The target was a protein from Bacillota annotated as a sulfate transporter/antisigma-factor antagonist STAS, of which the sequence used may represent a single domain.

Target sequence: MLNIKTERQKGKISFSLSGQFDMGTADILEDAVENEDLTGVQSIAFVLSKLEFIDSTGIGELIKYYRKFAGQGITMELINENPEIEEVLELIGVREIMAEN

The starting design was a helical minibinder of 80 residues: MSEEEERFRRVLIHSGLLFVYLLLAYGGISDEEADRYEEKVKEDPEGTAEELFRLLSKYKPLEEILDRYIRLSRYMERRQ

In silico complex, binder last:
Amino acid sequence: MLNIKTERQKGKISFSLSGQFDMGTADILEDAVENEDLTGVQSIAFVLSKLEFIDSTGIGELIKYYRKFAGQGITMELINENPEIEEVLELIGVREIMAEN
Amino acid sequence: MSEEEERFRRVLIHSGLLFVYLLLAYGGISDEEADRYEEKVKEDPEGTAEELFRLLSKYKPLEEILDRYIRLSRYMERRQ
């Protein structure tokens, strides 16, 4: 199960993910992002520190958002303190993709 | 489709997506190519994974590709 806590500040939105982010739960993040009005938003953060699991489908969703938001001039961050999740991000190359821009 | 076949198909799709994102990270394909390969992985996971693996081998030694694949596979097995 994926749970998302959304926090808005002026010009910023933060999505905090907990639980399982995979092929079976990717729709939950998609719905959460679609429910937000991005007018005037300058930055978006995805907080992964409380995720228990992420697979390549979940990673793919984050990469697609990165490319979409970059095209809209919105800065995207991945905030994570869980070393197990960080290893997965590195194994798939997520940090490399985001560092090039 | 049986439960076992569906699970096997999901594993192949995850493997293909791993290869797409590694290729994108290494600069071996464009954003547009990555989008097309993602669709192909979902349609033909076996054939597309083989194609993507060959492309990846041009950028990194086989040992590094297999090491990342094995470590990711073990992570996913532990969490099943």
């Amino acid at each position: 199960m994926l749970n998302i806590k959304t926090e808005r500040q002026k010009g910023k939105i933060s999505f905090s993910l907990s639980g399982q982010f995979d092929m079976g739960t990717a729709d939950i993040l998609e719905d959460a992002v679609e429910n937000e009005d991005l007018t005037g938003v300058q930055s978006i953060a995805f907080v992964l520190s409380k995720l228990e699991f992420i697979d390549s489908t979940g990673i793919g969703e984050l990469i697609k958002y990165y490319r979409k938001f970059a095209g809209q001039g919105i800065t995207m961050e991945l905030i994570n303190e869980n070393p197990e999740i960080e290893e997965v991000l590195e194994l798939i190359g997520v940090r490399e993709i985001m560092a090039e821009n | 489709m049986s439960e076992e076949e569906e699970r096997f198909r999901r594993v192949l799709i995850h493997s293909g997506l791993l290869f797409v994102y590694l290729l994108l990270a290494y600069g071996g394909i464009s954003d547009e190519e990555a989008d097309r390969y993602e669709e192909k992985v979902k349609e033909d996971p076996e054939g597309t994974a083989e194609e993507l693996f060959r492309l990846l081998s041009k950028y990194k030694p086989l040992e590094e590709i297999l090491d990342r694949y094995i470590r990711l596979s073990r992570y996913m097995e532990r969490r099943q």

The site lay across several target helices and adjoining loops. Its nonpolar residues included Phe53, Ile63, Val88, Leu91, Ile92 and Ile97, and its polar ones Asp55, Ser56, Arg67, Glu84 and Glu87. The binder met it with its first, second and fourth helices. All structures and outcomes here were computed predictions, and none was measured in a laboratory.

Each design was made from the running best, initially the starting design, and compared with it. Substitutions always refer to the binder.

## Design 1: positions 31 and 71

With Asp31 to Glu and Arg71 to Phe in place, predicted binding fell sharply. Asp31, in the second helix, had formed a salt bridge with the target's Arg67. Arg71, in the fourth, had paired with the target's Glu87 while lying against Leu91. The variant could not be placed reliably. Glutamate kept its charge at a longer reach and phenylalanine had none to offer, but their effects could not be separated.

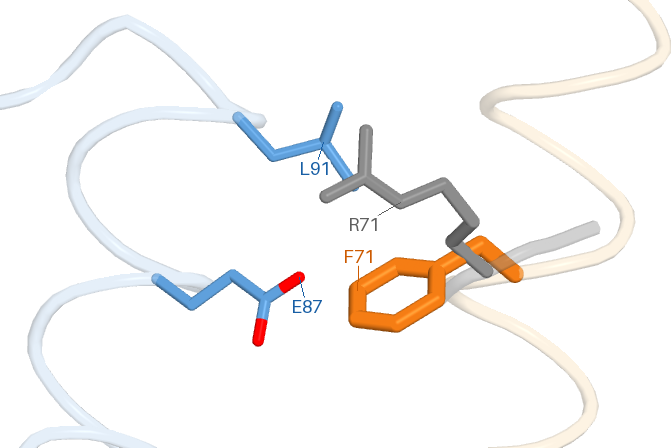
Arg71 to Phe beside the target's Glu87 and Leu91, with the old side chain gray, the new one orange and target residues blue. Throughout, dashed lines are the polar contacts of just the one model drawn; the text follows the consensus of the predictions, so the two can differ.

## Design 2: positions 34 and 71

Carrying Ala34 to Glu and Arg71 to Met, the design was probably a weaker binder than the running best. Ala34 had made no lasting contact, and the new complex was too uncertain to interpret. Methionine resembles arginine's nonpolar stem but lacks its charge, so losing the bridge to the target's Glu87 was a plausible cause, here as in Design 1.

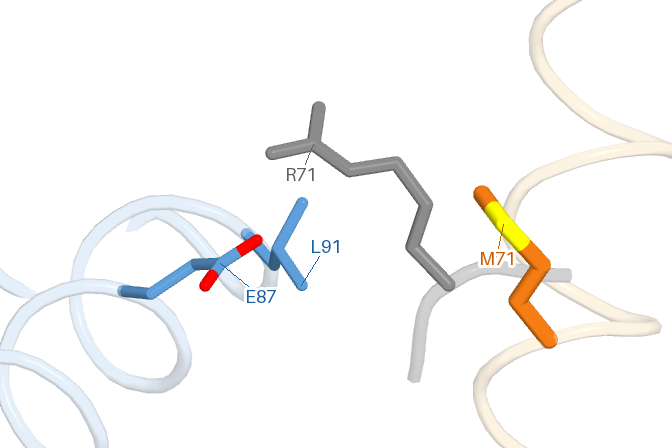
Arg71 to Met, laid onto the earlier design's pose, near the target's Glu87 and Leu91.

## Design 3: positions 13 and 21

When Ile13 to Val and Tyr21 to Phe were made in the first helix, binding was predicted to be poorer. Ile13 had only grazed the target's Met23, whereas Tyr21 had rested on Gly60, Ile63 and Ile92. No dependable binding arrangement emerged. Phenylalanine kept the ring, and the missing hydroxyl had shown no hydrogen bond to the target, so the contacts left this loss unexplained.

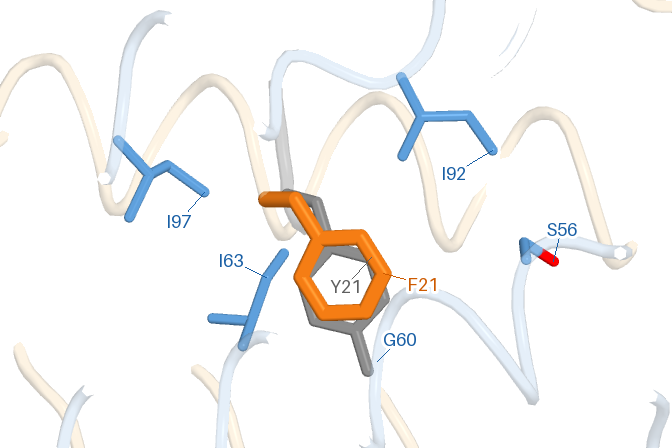
Tyr21 to Phe among the target's Gly60, Ile63 and Ile92.

## Design 4: positions 21 and 24

Once Tyr21 to Ile and Leu24 to Met were introduced, the computed verdict was severe impairment. Leu24 had leaned on the target's Arg67, and the variant's position was unresolved. A flat ring can lie close over a glycine such as the target's Gly60, which branched isoleucine may have failed to do, although Met24 could also have contributed.

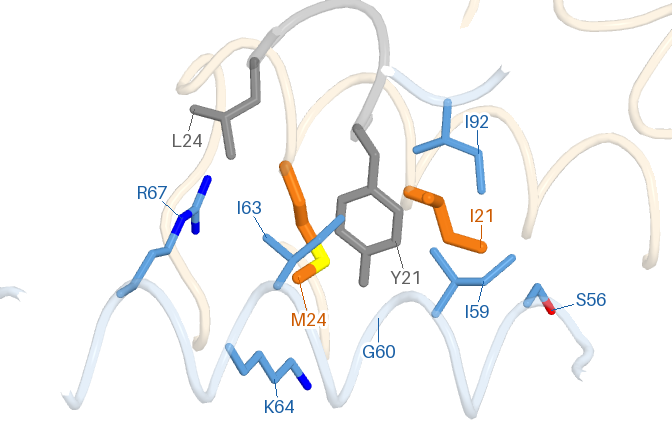
Tyr21 to Ile and Leu24 to Met facing the target's Gly60, Ile63, Arg67 and Ile92.

## Design 5: positions 18 and 76

With Leu18 to Met and Met76 to Leu in place, predicted binding rose. In the first helix, Leu18 had touched the target's Ile92, and the longer, more flexible methionine reached Leu91 as well. In the fourth, Leu76 only brushed Phe53 and Asp55, where Met76 had sat firmly. The binder's Arg71 gained a bridge to Glu90, while its His14 traded a hydrogen bond to Ser56 for nonbonded contact. Wider nonpolar coverage may have helped, though neither substitution was isolated. The pair entered the running best.

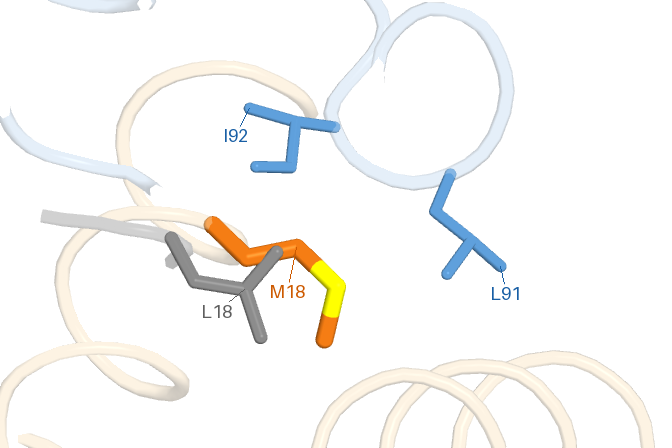
Leu18 to Met against the target's Leu91 and Ile92.

## Design 6: position 10

Carrying Arg10 to Tyr, the design was probably no different a binder from the running best. Arg10, in the first helix, had skimmed the target's Phe53, and tyrosine skimmed both Phe53 and Asp55. Such glancing contact apparently added little, and arginine stayed.

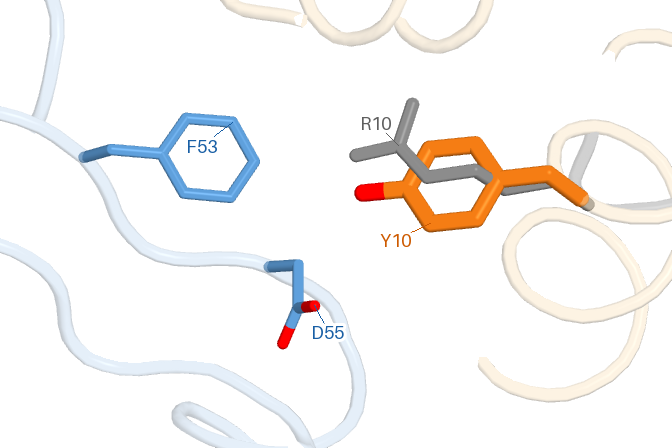
Arg10 to Tyr near the target's Phe53 and Asp55.

## Design 7: positions 38 and 79

When Glu38 to Leu and Arg79 to Asn were made, binding was predicted to be comparable. Leucine gave up the second helix's salt bridge to the target's Lys64, while asparagine, near the binder's C terminus, lay against Phe53 as arginine had. The bridge seemed dispensable, as exposed ion pairs often are. Neither substitution was kept.

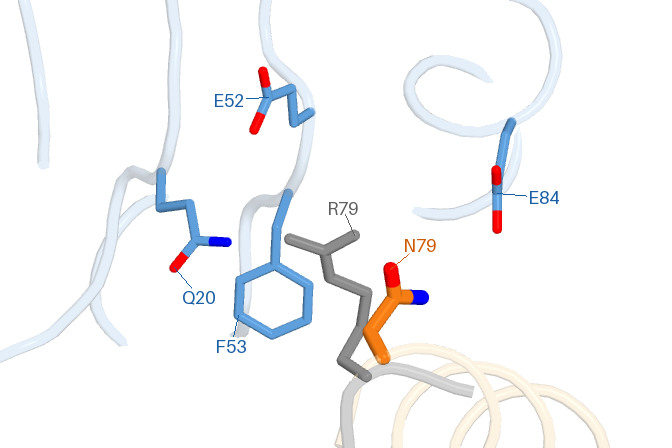
Arg79 to Asn near the target's Glu52, Phe53 and Glu84.

## Design 8: positions 38 and 79

Once Glu38 to Gln and Arg79 to Lys were introduced, the computed verdict was no change. The bridge to the target's Lys64 again disappeared. Lys79 retained contact with Phe53, hydrogen-bonded to the backbone of Glu52 and paired with Glu84. These additions brought no net benefit, perhaps because fixing and desolvating a flexible lysine has a cost, and the running best stood.

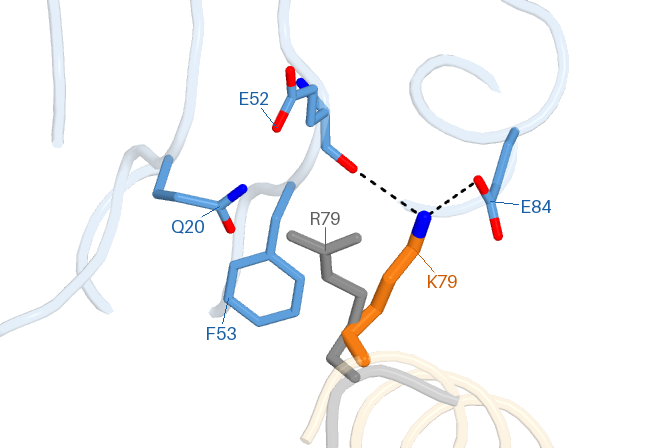
Arg79 to Lys near the target's Glu52, Phe53 and Glu84.

## Design 9: positions 31 and 78

With Asp31 to Ser and Arg78 to His in place, predicted binding fell steeply. Serine lost the salt bridge and scarcely reached the target's Arg67, while His78 gave up arginine's faint contact with Glu84. The binder's Tyr21 gained contact with Ser56, but its His14 lost some there and its Met18 left Leu91. A small neutral residue at position 31 may have offered nothing in place of the bridge.

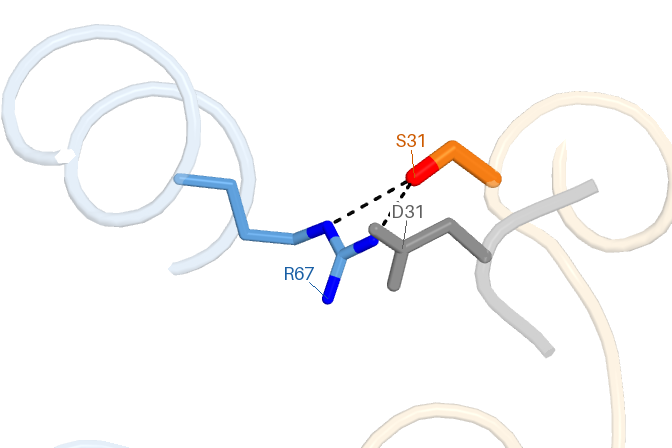
Asp31 to Ser opposite the target's Arg67.

## Design 10: position 18

Carrying Met18 to Ile alone, the design was probably a much weaker binder than the running best. Methionine had spanned the target's Leu91 and Ile92, whereas the variant had no trustworthy placement. Since leucine had also served here, the likely difficulty was shape: isoleucine branches beside the backbone, putting bulk where the other two are slim.

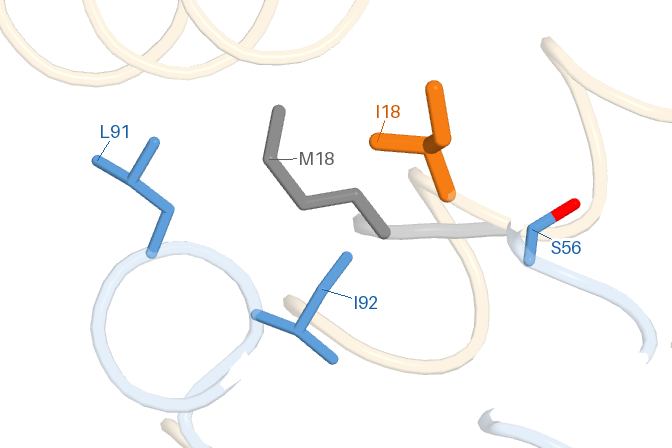
Met18 to Ile near the target's Ser56, Leu91 and Ile92.

## Design 11: position 25

When Ala25 to Leu was made in the first helix, binding was predicted to be poorer. Alanine had sat against the target's Ile97. Leucine touched Glu96 too, but the binder's neighboring Tyr26 lost its own contact with Glu96. The larger side chain may have crowded a close fit.

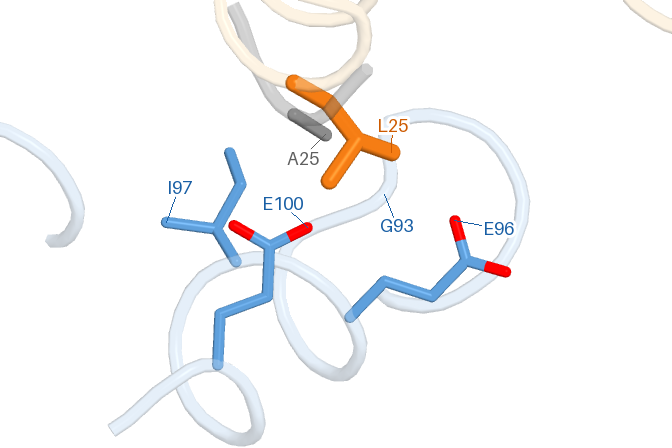
Ala25 to Leu beside the target's Glu96 and Ile97.

## Design 12: position 79

Once Arg79 to His was introduced, the computed verdict was improvement. Histidine kept the contact with the target's Phe53 and added a hydrogen bond to Glu84, although the binder's Arg71 lost its bridge to Glu90. Lysine had also reached Glu84 without net gain, so the advantage may have come from a compact, rigid ring serving both neighbors. His79 was carried forward.

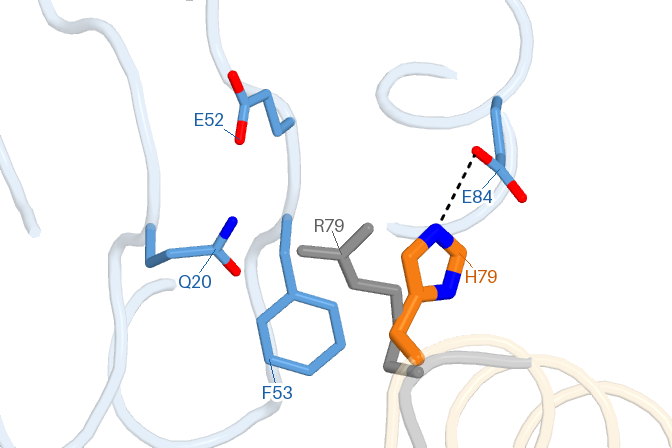
Arg79 to His beside the target's Phe53 and Glu84.

## Design 13: positions 68 and 79

With Arg68 to Tyr and His79 to Gly in place, predicted binding dropped markedly. Arg68, in the fourth helix, had lain on the target's Leu91 and hydrogen-bonded to the backbone of Glu90 and Leu91. The variant's arrangement remained uncertain. Tyrosine lacks arginine's multiple donors, and glycine has no side chain to offer Phe53 or Glu84, so either could have done harm.

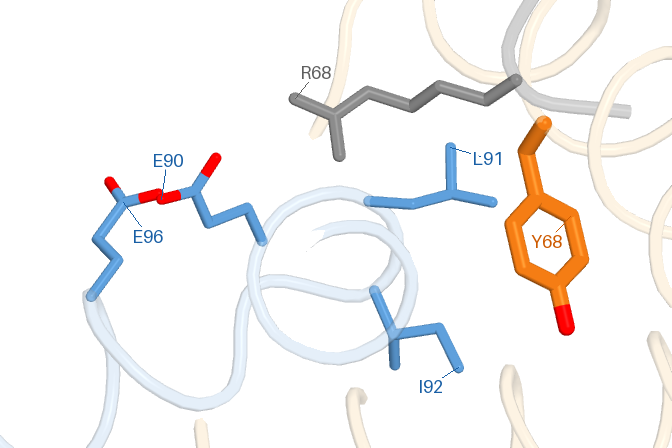
Arg68 to Tyr near the target's Glu90, Leu91 and Glu96.

## Design 14: positions 14 and 62

Carrying His14 to Gln and Leu62 to Glu, the design was probably a stronger binder than the running best. In the first helix, glutamine preserved histidine's contacts with the target's Asp55 and Ser56, and added hydrogen bonds to the backbone of Ser56 and Thr57 and to the Thr57 side chain. Its amide can both donate and accept, which suits the exposed groups at the start of a helix. The binder's Ala25 also reached Glu96. Position 62 made no persistent contact either way, making Gln14 the likelier, though unproven, cause. Both were retained.

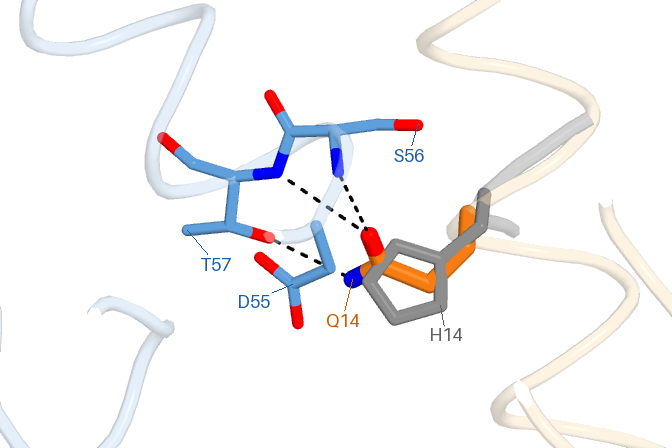
His14 to Gln at the target's Asp55, Ser56 and Thr57.

## Design 15: positions 72 and 75

When Leu72 to Phe and Tyr75 to Thr were made in the fourth helix, binding was predicted to be far poorer. Tyr75 had covered the target's Phe53, Ile54, Glu84 and Val88 and hydrogen-bonded to the Ile54 backbone; threonine reached only Val88. Phe72 touched Val88 and Ile92 in place of Leu91. The binder's Ala25 and Tyr26 lost Glu96, and its Arg78 lost a bridge to Glu84. The added ring apparently could not replace the one removed.

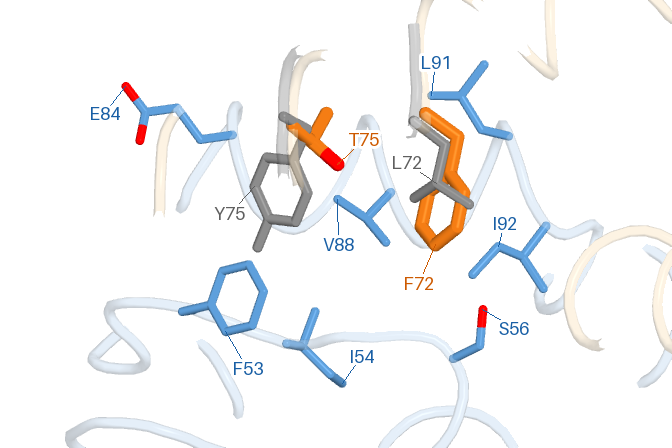
Tyr75 to Thr and Leu72 to Phe near the target's Phe53, Ile54, Val88, Leu91 and Ile92.

## Design 16: position 14

Once Gln14 to Arg was introduced, the computed verdict was severe impairment, and no credible complex was obtained. Although the target's Asp55 offered an opposite charge, arginine is longer than glutamine or histidine and its side chain cannot accept hydrogen bonds. It probably could not reproduce the fit at Ser56 and Thr57.

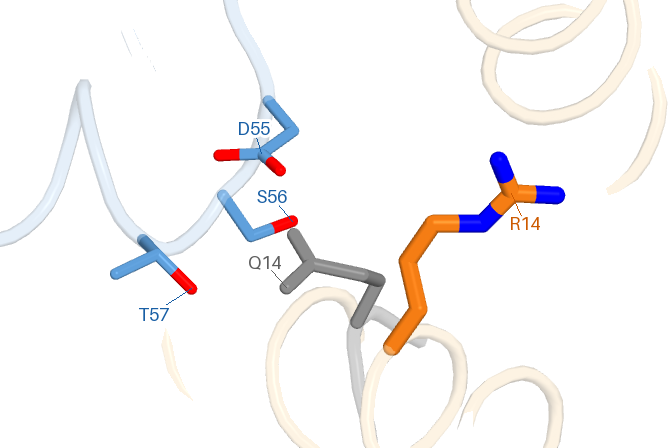
Gln14 to Arg, laid onto the earlier design's pose, at the target's Asp55, Ser56 and Thr57.

## Design 17: positions 10 and 31

With Arg10 to Tyr and Asp31 to Phe in place, predicted binding rose. Arg10 had by now no stable contact, whereas tyrosine lay against the target's Met23 and Asp55 and hydrogen-bonded to Asp55. Phe31 surrendered the salt bridge but rested on Arg67 and Ile97, a nonpolar reach that serine had lacked, and the binder's Glu32 took up pairing with Arg67. Contacts from Ala25 and Tyr26 to the target's Glu96, and from Glu38 to its Lys64, disappeared. Tyr10 had been neutral in an earlier background but engaged more fully here, so the credit could not be divided. Both were kept.

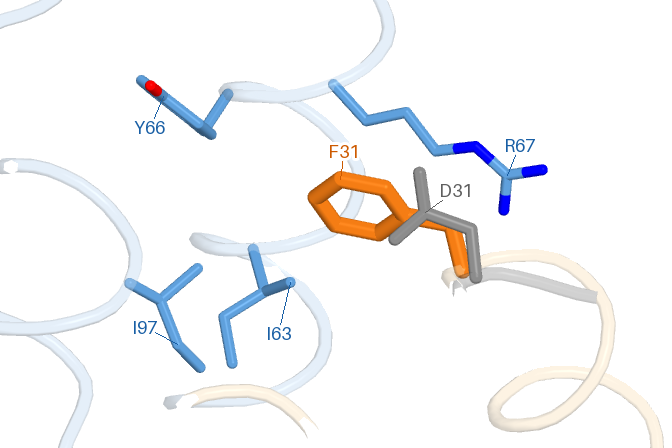
Asp31 to Phe near the target's Ile63, Tyr66, Arg67 and Ile97.

## Design 18: positions 17 and 68

Carrying Leu17 to Phe and Arg68 to Tyr, the design was probably a weaker binder than the running best. Phe17, in the first helix, kept the target's Ser56 but lost Thr57. Tyr68 still lay on Leu91 but lacked the backbone hydrogen bonds. These losses may have outweighed new contacts from the binder's Met18, Ala25 and Tyr75 to Leu91, Glu96 and Ile54, respectively.

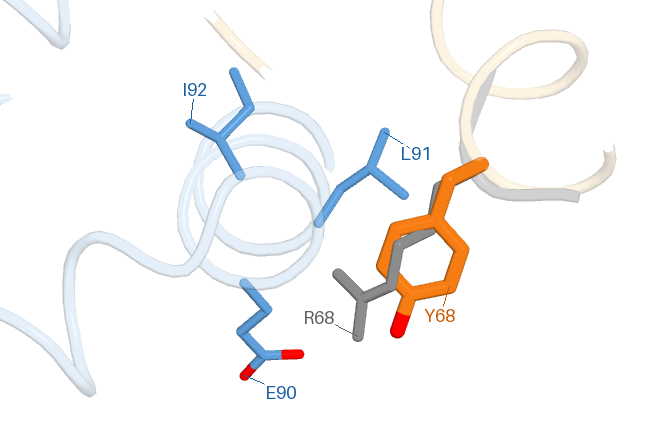
Arg68 to Tyr near the target's Glu90, Leu91 and Ile92.

## Design 19: positions 11 and 64

When Val11 to Asn and Glu64 to Asp were made, binding was predicted to be comparable. Neither position, in the first and fourth helices respectively, engaged the target consistently before or after. The bridge from the binder's Glu38 to the target's Lys64 returned without evident benefit, and the running best stood.

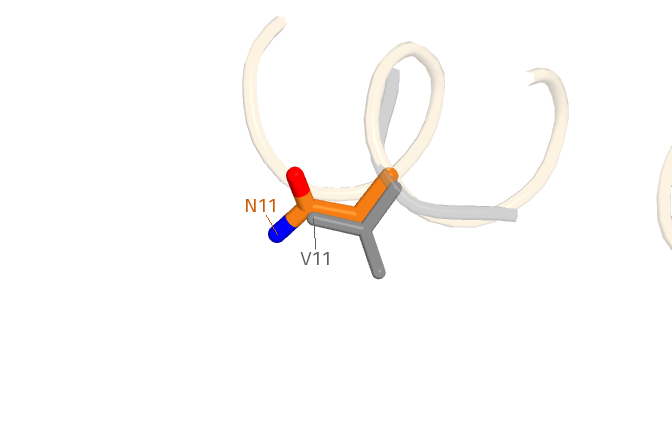
Val11 to Asn, with no target residue close enough to be drawn.

## The resulting binder

Design 17 was the best overall, with a confidently modelled interface and far better predicted binding than the start. It carried Tyr10, Gln14, Met18, Phe31, Glu62, Leu76 and His79.

Final sequence: MSEEEERFRYVLIQSGLMFVYLLLAYGGISFEEADRYEEKVKEDPEGTAEELFRLLSKYKPEEEILDRYIRLSRYLERHQ

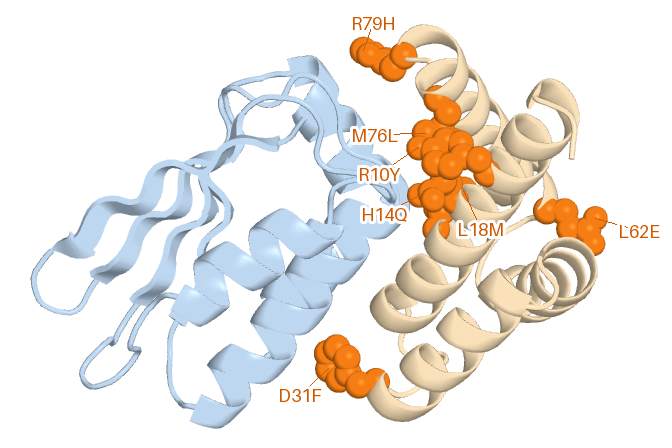
The whole final complex, with the target pale blue, the binder pale orange and side chains that differ from the start as orange spheres.

## What the target wanted

The predictions favored a closely fitted nonpolar core from the binder's first helix: leucines at 17 and 22, flexible methionine at 18 against the target's Ile92, tyrosine at 21 over Gly60 and Ile63, and small alanine at 25 against Ile97. Alongside it, they favored glutamine at 14 for the target's Ser56 and Thr57, and tyrosine at 10 together with phenylalanine at 31, with the binder's Glu32 and Asp35 pairing with Arg67.

On the fourth helix, they favored residues combining surface contact with a polar bond: arginine at 68 for the target's Glu90 and Leu91 backbone, arginine at 71 for Glu87, tyrosine at 75 for Phe53, Val88 and the Ile54 backbone, and histidine at 79 for Phe53 and Glu84.

The clearest things to avoid, each tested alone, were arginine at 14, isoleucine at 18 and leucine at 25. Replacing Tyr21, Arg68, Arg71 or Tyr75, or putting serine or glutamate at 31, was also disfavored, though only in paired substitutions. The bridge to the target's Lys64 appeared optional, and throughout the predictions side-chain shape seemed to matter at least as much as complementary charge.